Redesigning a nanobody against a bacterial aldoketomutase

The target is a bacterial aldoketomutase: MEIKSRFDHFNINVTDLDRSIAFYDKALGLRETGRKEASDGGFTLVYLGDGQSPFRLELTWLRDHATAPYELGENESHLCMRVAGDYDAVREHHRAMGCVCYENHDMGLYFINDPDDYWIEILPLK

The starting nanobody, numbered sequentially and not by an antibody convention: EVQLVESGGGLVQPGGSLRLSCVGSGRHFHSRKMGWYRQAPGQEPEFLARIFTSGSTDYADSVKGRFTISRDLAKSTVYLQMDYLKPEDTAVYYCNAYGPSRLFSAWGQGTQVTVSS

Computed backbone of the complex, before any changes:
Amino acid sequence: MEIKSRFDHFNINVTDLDRSIAFYDKALGLRETGRKEASDGGFTLVYLGDGQSPFRLELTWLRDHATAPYELGENESHLCMRVAGDYDAVREHHRAMGCVCYENHDMGLYFINDPDDYWIEILPLK
Amino acid sequence: EVQLVESGGGLVQPGGSLRLSCVGSGRHFHSRKMGWYRQAPGQEPEFLARIFTSGSTDYADSVKGRFTISRDLAKSTVYLQMDYLKPEDTAVYYCNAYGPSRLFSAWGQGTQVTVSS
């Protein structure tokens, strides 16, 4: 039996959906491609796409966890985004946003953190 | 990168208290979640407490209720208040600024805590 699969999405849980949507638009150019709301208002899912692949970032909002921050551990996992164009200019844009949280000059990379402190690795495209 | 300096260790009697300080400097210190670990001779390092950038905290079961982590952003300092100290709390205590995947965490030099009668 040969199993065929593909990457579809990665989920993060967020406390303020509009804040996260605005962050990912401004920082990474991600746009909402779909959403799903529970009929009782108990949850909302928002899907963000890069306009270049079918892979999506899923933002999960839970009404019952909207006022308490999530416990994210020791940075055991992270999303990575490659950015096109002038990498140094993109980094200065992220610095102006105040979201650069880690830099490694020897490896030529940096991280940004989103409003809920999810870390995103930023690498240059090509 | 961040640089970390611990202080406040010393000799204390069982049942006593100490407050450890970790002064941070360097780029992005305020964006880092911070932790305290300890290591006794011949043992693996032990996680004690963690404070997230949101202010939320997390503790190892072995110290929950006795140790309290806190942060003063204006002073660039993270504290570990240690109460009801026991001889088994004797160790070198380290402050840590978490990096990605723990691989690039910054550590201080450590401060010795000795609990003995």

All structures and binding outcomes described here are computed predictions, not measurements.

Round 1 makes the change Y98P in the nanobody's CDR3, where the tyrosine rests against target E74. Applied to the starting design, which is the first baseline, it yields a predicted looser binder. No reliable bound arrangement emerges, so there are no new contacts to read. Losing the ring or constraining the backbone could be responsible, and the change is dropped.

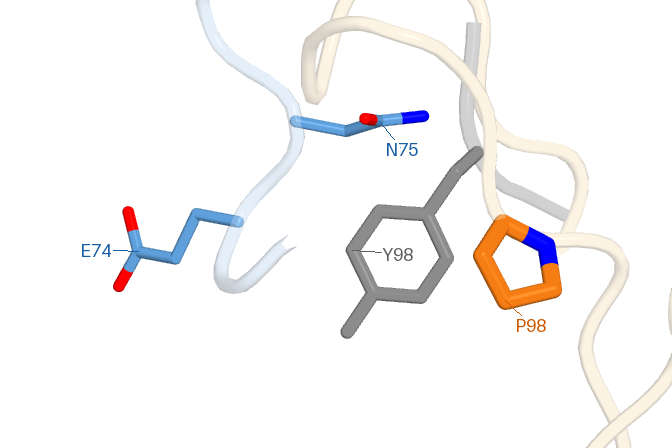
Y98P beside target E74 and N75, with the old side chain in gray, the new one in orange and target residues in blue. These views use one predicted model apiece and draw its polar contacts as dashes; the discussion ignores those that don't recur across predictions.

Round 2 tries R27K in CDR1. The arginine forms a salt bridge with target E103 but also lies near the like charge of target R95. The modeled complex suggests that binding is essentially unchanged. Lysine stays near R95 and loses the bridge, which apparently contributes little here. The baseline keeps R27.

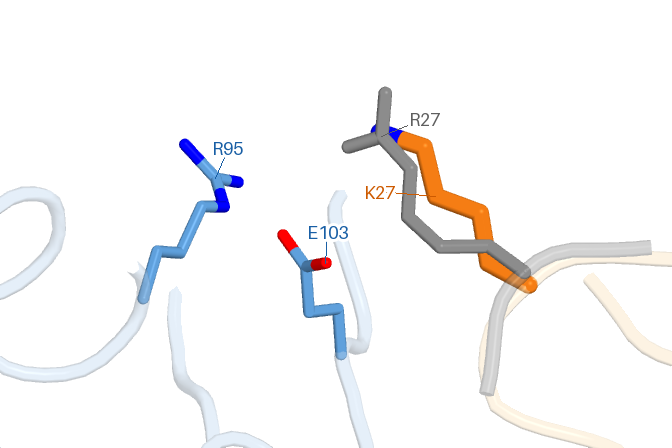
R27K with target R95 and E103.

Round 3 combines R27H+T57K+S101L. R27 pairs with target E103, T57 in CDR2 has no persistent contact, and S101 in CDR3 shares a backbone hydrogen bond with target N75. Following these changes, the target is expected to be bound less well than by the baseline. The model finds no dependable placement, and the loss cannot be assigned to any one change. None is kept.

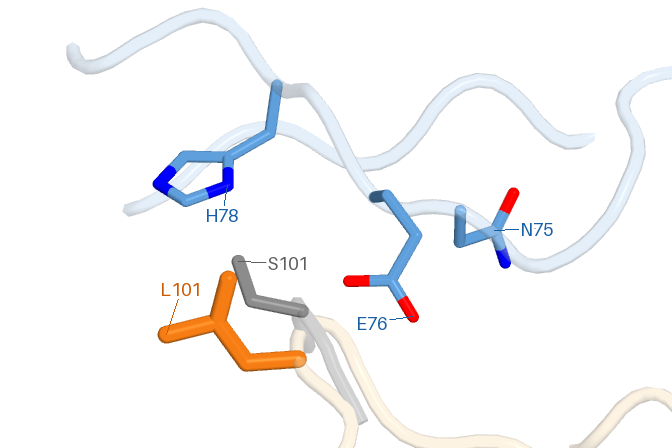
S101L with target N75, E76 and H78.

Round 4 makes F52Y in CDR2, where phenylalanine lies against target E71. The predicted verdict on this variant is favorable, and it becomes the baseline. Tyrosine keeps that contact, extends to target L72 and G73, and hydrogen bonds to the backbone of G73. The added hydroxyl probably explains the gain, since it gives an exposed loop backbone a polar partner without sacrificing the ring.

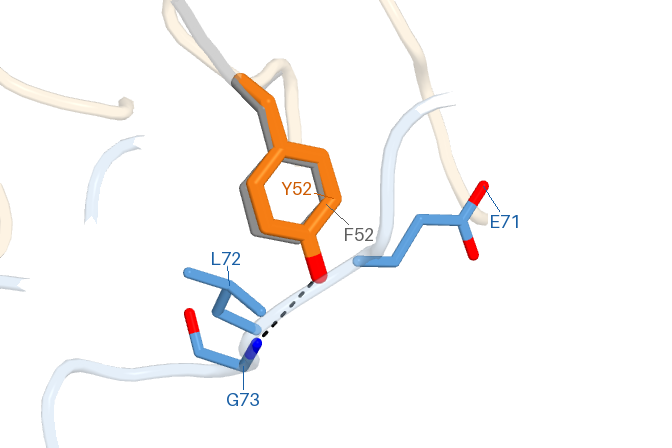
F52Y with target E71, L72 and G73.

Round 5 tests S101D, at the serine whose backbone bonds to target N75. The change yields a binder predicted to be equivalent to the baseline. Aspartate only grazes target E74 and N75, and the backbone bond is gone. That bond seems dispensable, and the new charge brings no evident benefit. S101 stays.

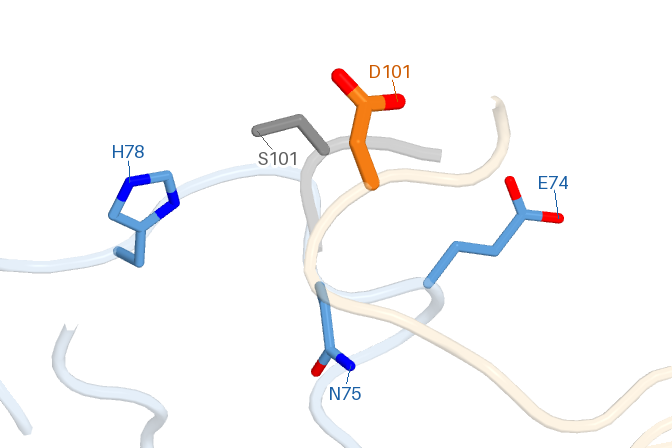
S101D with target E74, N75 and H78.

Round 6 introduces S31N in CDR1, where serine touches target C101. The modeled complex suggests that this tightens binding. Asparagine hydrogen bonds to the backbone of target G98 and V100, and engages target N113 through both its side chain and its backbone. Its longer amide, able to donate and accept hydrogen bonds, likely reaches partners that serine cannot. Although the bond between binder S101 and target N75 disappears, N31 joins the baseline.

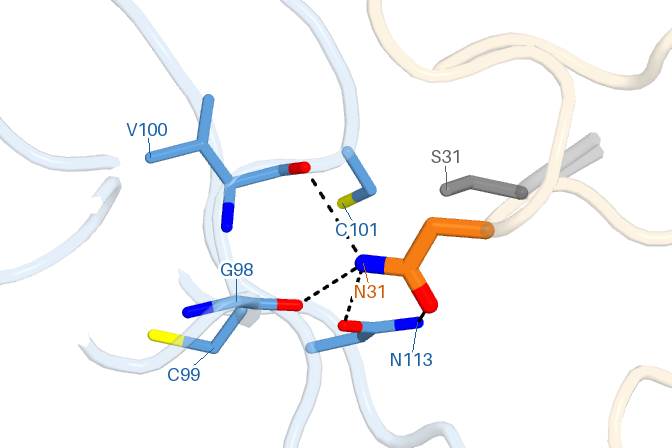
S31N with target G98, C99, V100, C101 and N113.

Round 7 makes K33N in CDR1. In the baseline, this lysine hydrogen bonds to target N75 and the backbone of G73, and forms a salt bridge with target D117. With the change, the target is expected to be bound far more weakly, and no credible complex is obtained. Asparagine is shorter and uncharged, so it probably can neither span these partners nor balance the aspartate. K33 is retained.

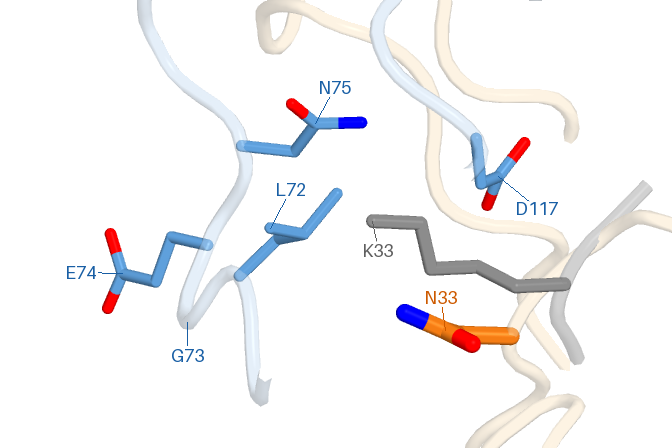
K33N with target L72, G73, E74, N75 and D117.

Round 8 combines R27K+Y52F+S101K. R27 touches target R95 and bridges to E103, Y52 meets target E71, L72 and the G73 backbone, and S101 now has no lasting contact. The computed verdict is detrimental, and the set is discarded. K27 loses the bridge, F52 touches only E71, and binder R50 no longer rests on G73, while K101 restores the backbone bond to target N75. Given rounds 2 and 4, the missing hydroxyl is the likeliest cause, though this round does not isolate it.

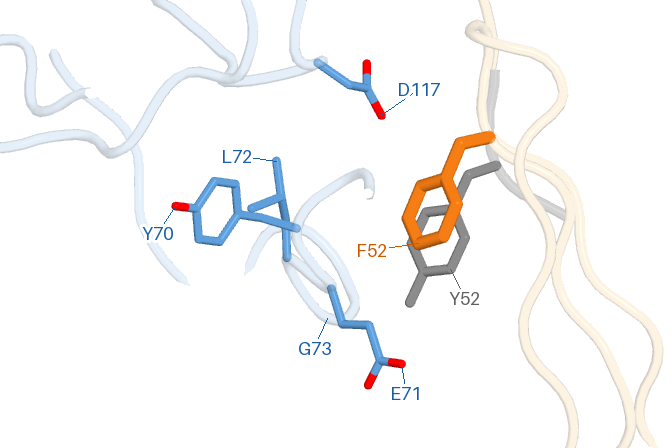
Y52F with target Y70, E71, L72, G73 and D117.

Round 9 tries R50F in CDR2, where arginine lies against target G73 and forms a salt bridge with target E74. The change yields a binder predicted to be much looser, with no trustworthy bound position. Phenylalanine offers bulk but neither charge nor hydrogen bonds, which plausibly leaves the glutamate poorly compensated. R50 remains.

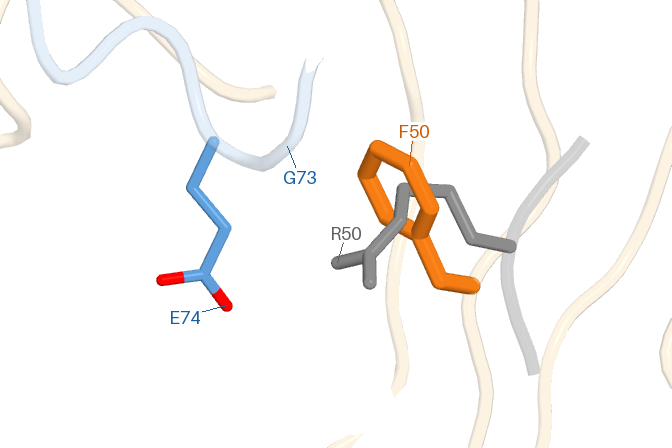
R50F with target G73 and E74.

Round 10 combines N31L+D58L+Y98K. N31 bonds to target G98, V100 and N113, D58 in CDR2 sits near the like charge of target E71, and Y98 rests on target E74. Modeling suggests that binding loosens greatly, and it settles on no convincing complex. Leucine cannot reproduce the hydrogen bonds of the asparagine side chain, but the other changes may also contribute. All three are dropped.

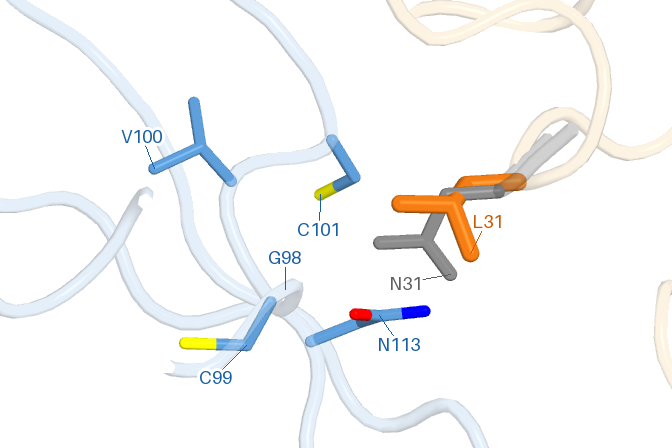
N31L with target G98, C99, V100, C101 and N113.

Round 11 returns to Y98P, now in a baseline carrying Y52 and N31, with the tyrosine at 98 still against target E74. Following the change, the target is expected to be bound more tightly, and P98 is carried forward. Proline keeps the E74 contact and adds a hydrogen bond from its backbone to target N75. It may hold the base of CDR3 in a useful shape once the other loops are better anchored. The contacts do not fully explain the reversal from round 1, but it shows that a change's effect can depend on the rest of the design.

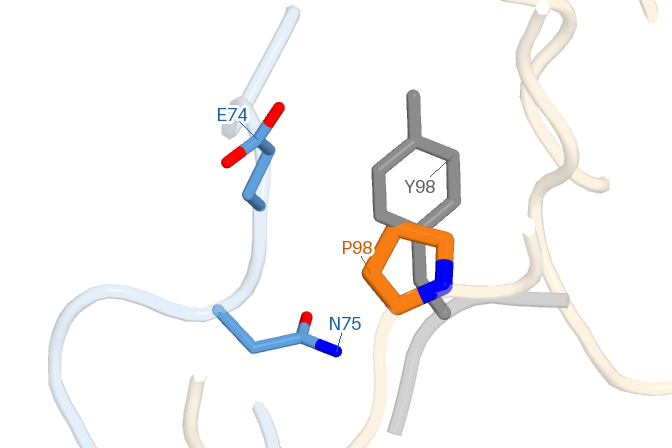
Y98P with target E74 and N75.

Round 12 makes H28L in CDR1. The histidine lies on target V100, C101 and E103, and hydrogen bonds to E103 and the V100 backbone. The predicted verdict is neutral, so the baseline stands. Leucine gives up the hydrogen bonds but covers the same residues along with target Y102. Broader nonpolar contact probably offsets the lost polar interactions.

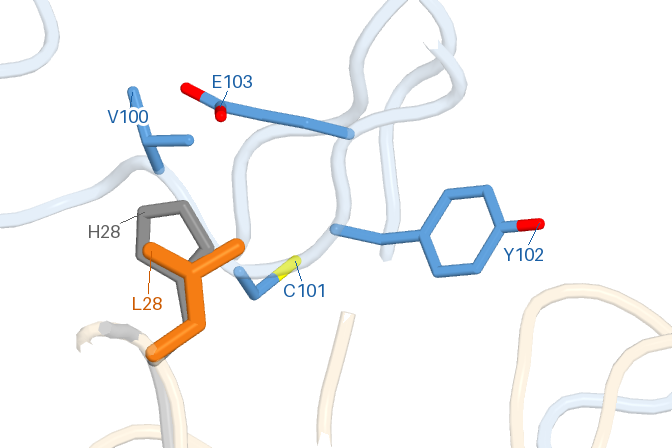
H28L with target V100, C101, Y102 and E103.

Round 13 combines H28L+H30N+S56G. H28 has the contacts just described, H30 in CDR1 has no consistent partner, and S56 in CDR2 only brushes target P69. Together the changes yield a predicted tighter binder, which becomes the baseline. L28 again covers target V100 through E103, while N30 and G56 add no contacts.

Elsewhere, binder Y52 gains a hydrogen bond to the target L72 backbone, and binder T53 gains bonds to target D117. Binder R32 and K33 lose their bonds to the backbone of target C101 and G73, respectively, and binder S54 leaves P69. The loops may have settled into a better fit. H28L alone was neutral, so the gain seems to need at least one of its companions, but neither is tested separately.

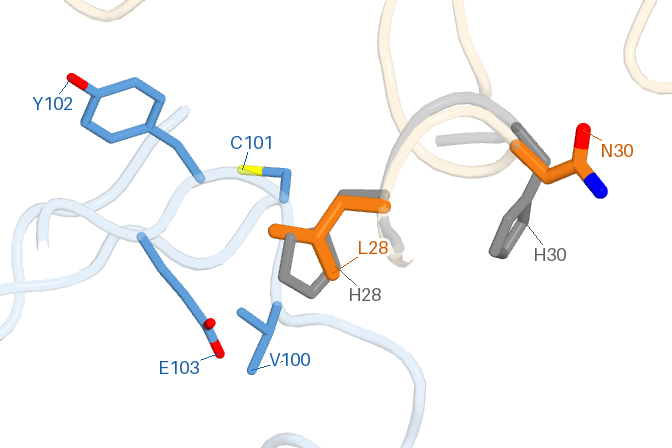
H28L and H30N with target V100, C101, Y102 and E103.

Round 14 tests Y52K. The tyrosine now contacts target E71, L72 and D117 and bonds to the backbone of L72 and G73. The modeled complex suggests much weaker binding, and Y52 stays. Lysine touches target P69 and forms a salt bridge with E71, but the tyrosine's backbone bonds vanish, as does the hold of binder T53 on D117. Binder K33 and P98 regain bonds to target G73 and N75. Even so, charge pairing appears a poor substitute for a ring and hydroxyl fitted to this loop.

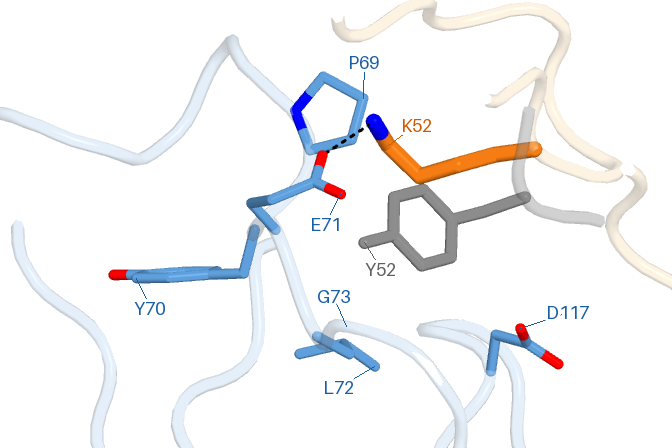
Y52K with target P69, Y70, E71, L72, G73 and D117.

Round 15 makes N31W, replacing the asparagine that bonds to target N113 and the backbone of G98 and V100. Following the change, the target is expected to be bound far less well. Tryptophan rests on target G98 and C101 without those bonds. Binder R32 loses contact with C101, and binder T53 loses its packing and backbone bond with target D117. The large ring likely crowds a site suited to a compact polar group, and N31 is kept.

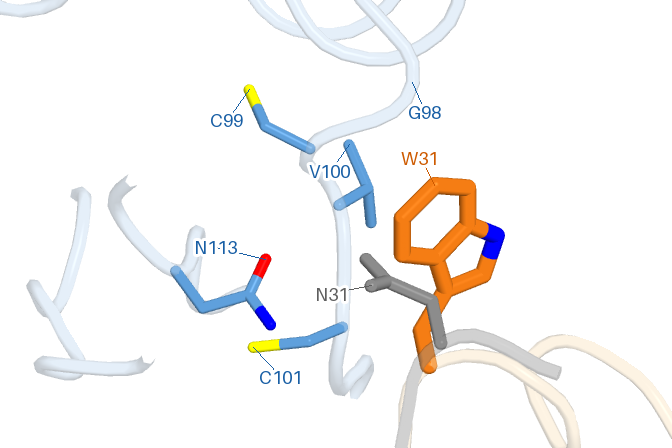
N31W with target G98, C99, V100, C101 and N113.

Round 16 tries F104Y in CDR3, where phenylalanine lies against target Y102. The computed verdict is beneficial, and Y104 enters the baseline. Tyrosine keeps the aromatic contact, and the backbone bond from binder P98 to target N75 returns. The hydroxyl has no identified partner, so the contacts explain the gain only in part; a small adjustment of CDR3 is possible.

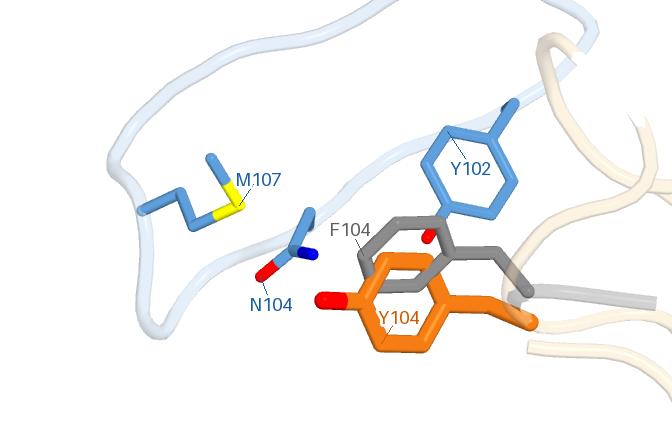
F104Y with target Y102, N104 and M107.

Round 17 makes Y52W, at the tyrosine that lies on target E71, L72 and D117 and bonds to the L72 and G73 backbone. The change yields a predicted looser binder and is not kept. Tryptophan preserves the packing, extends it to G73 and still bonds to that residue's backbone. However, the L72 bond is lost, as is the contact of binder R32 with target C101. Placement of the polar group seems to matter more than ring size.

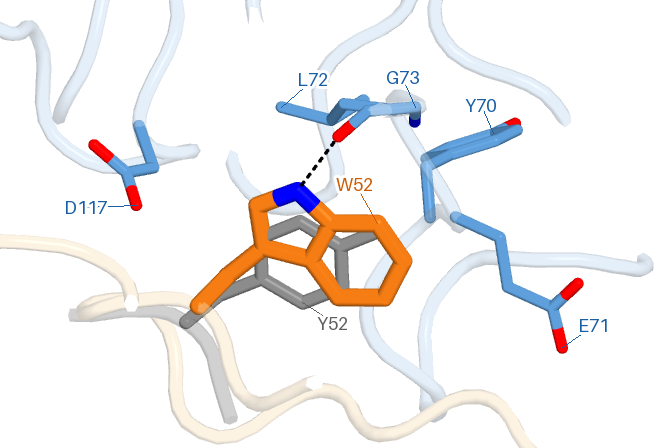
Y52W with target Y70, E71, L72, G73 and D117.

The best design is the baseline from round 16, carrying H28L+H30N+S31N+F52Y+S56G+Y98P+F104Y. It is predicted to bind far better than the starting nanobody, with a confidently modeled interface.

Its sequence is: EVQLVESGGGLVQPGGSLRLSCVGSGRLFNNRKMGWYRQAPGQEPEFLARIYTSGGTDYADSVKGRFTISRDLAKSTVYLQMDYLKPEDTAVYYCNAPGPSRLYSAWGQGTQVTVSS

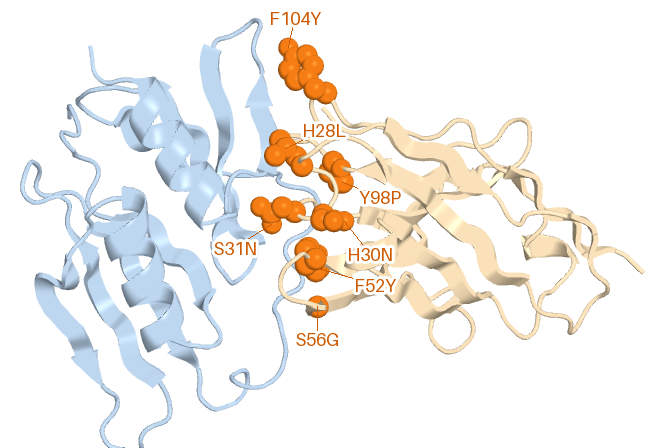
The whole final complex, with the target in pale blue, the binder in pale orange and side chains that differ from the start as orange spheres.

For this target, the predictions favor a binder that pairs acidic side chains and satisfies exposed backbone. Long, positive residues suit binder positions 33 and 50, with lysine facing target D117 and N75 and arginine facing target E74. Tyrosine is the best residue tried at 52, combining packing with hydrogen bonds to the target L72 and G73 backbone. Asparagine at 31 supplies a compact amide for target G98, V100 and N113. Binder T53 on target D117, Y37 and R102 on target E74, and P100 among target Y102, F111 and W119 also support the modeled interface, though none was varied.

The predictions also favor tyrosine at binder position 104, against target Y102, and proline at 98, the latter only in the background with Y52 and N31. Position 28 accepts histidine or leucine, and R27K and S101D make little difference. They disfavor replacing K33 or R50 with the neutral residues tried, putting a bulky ring at 31, and exchanging Y52 for phenylalanine, lysine or tryptophan.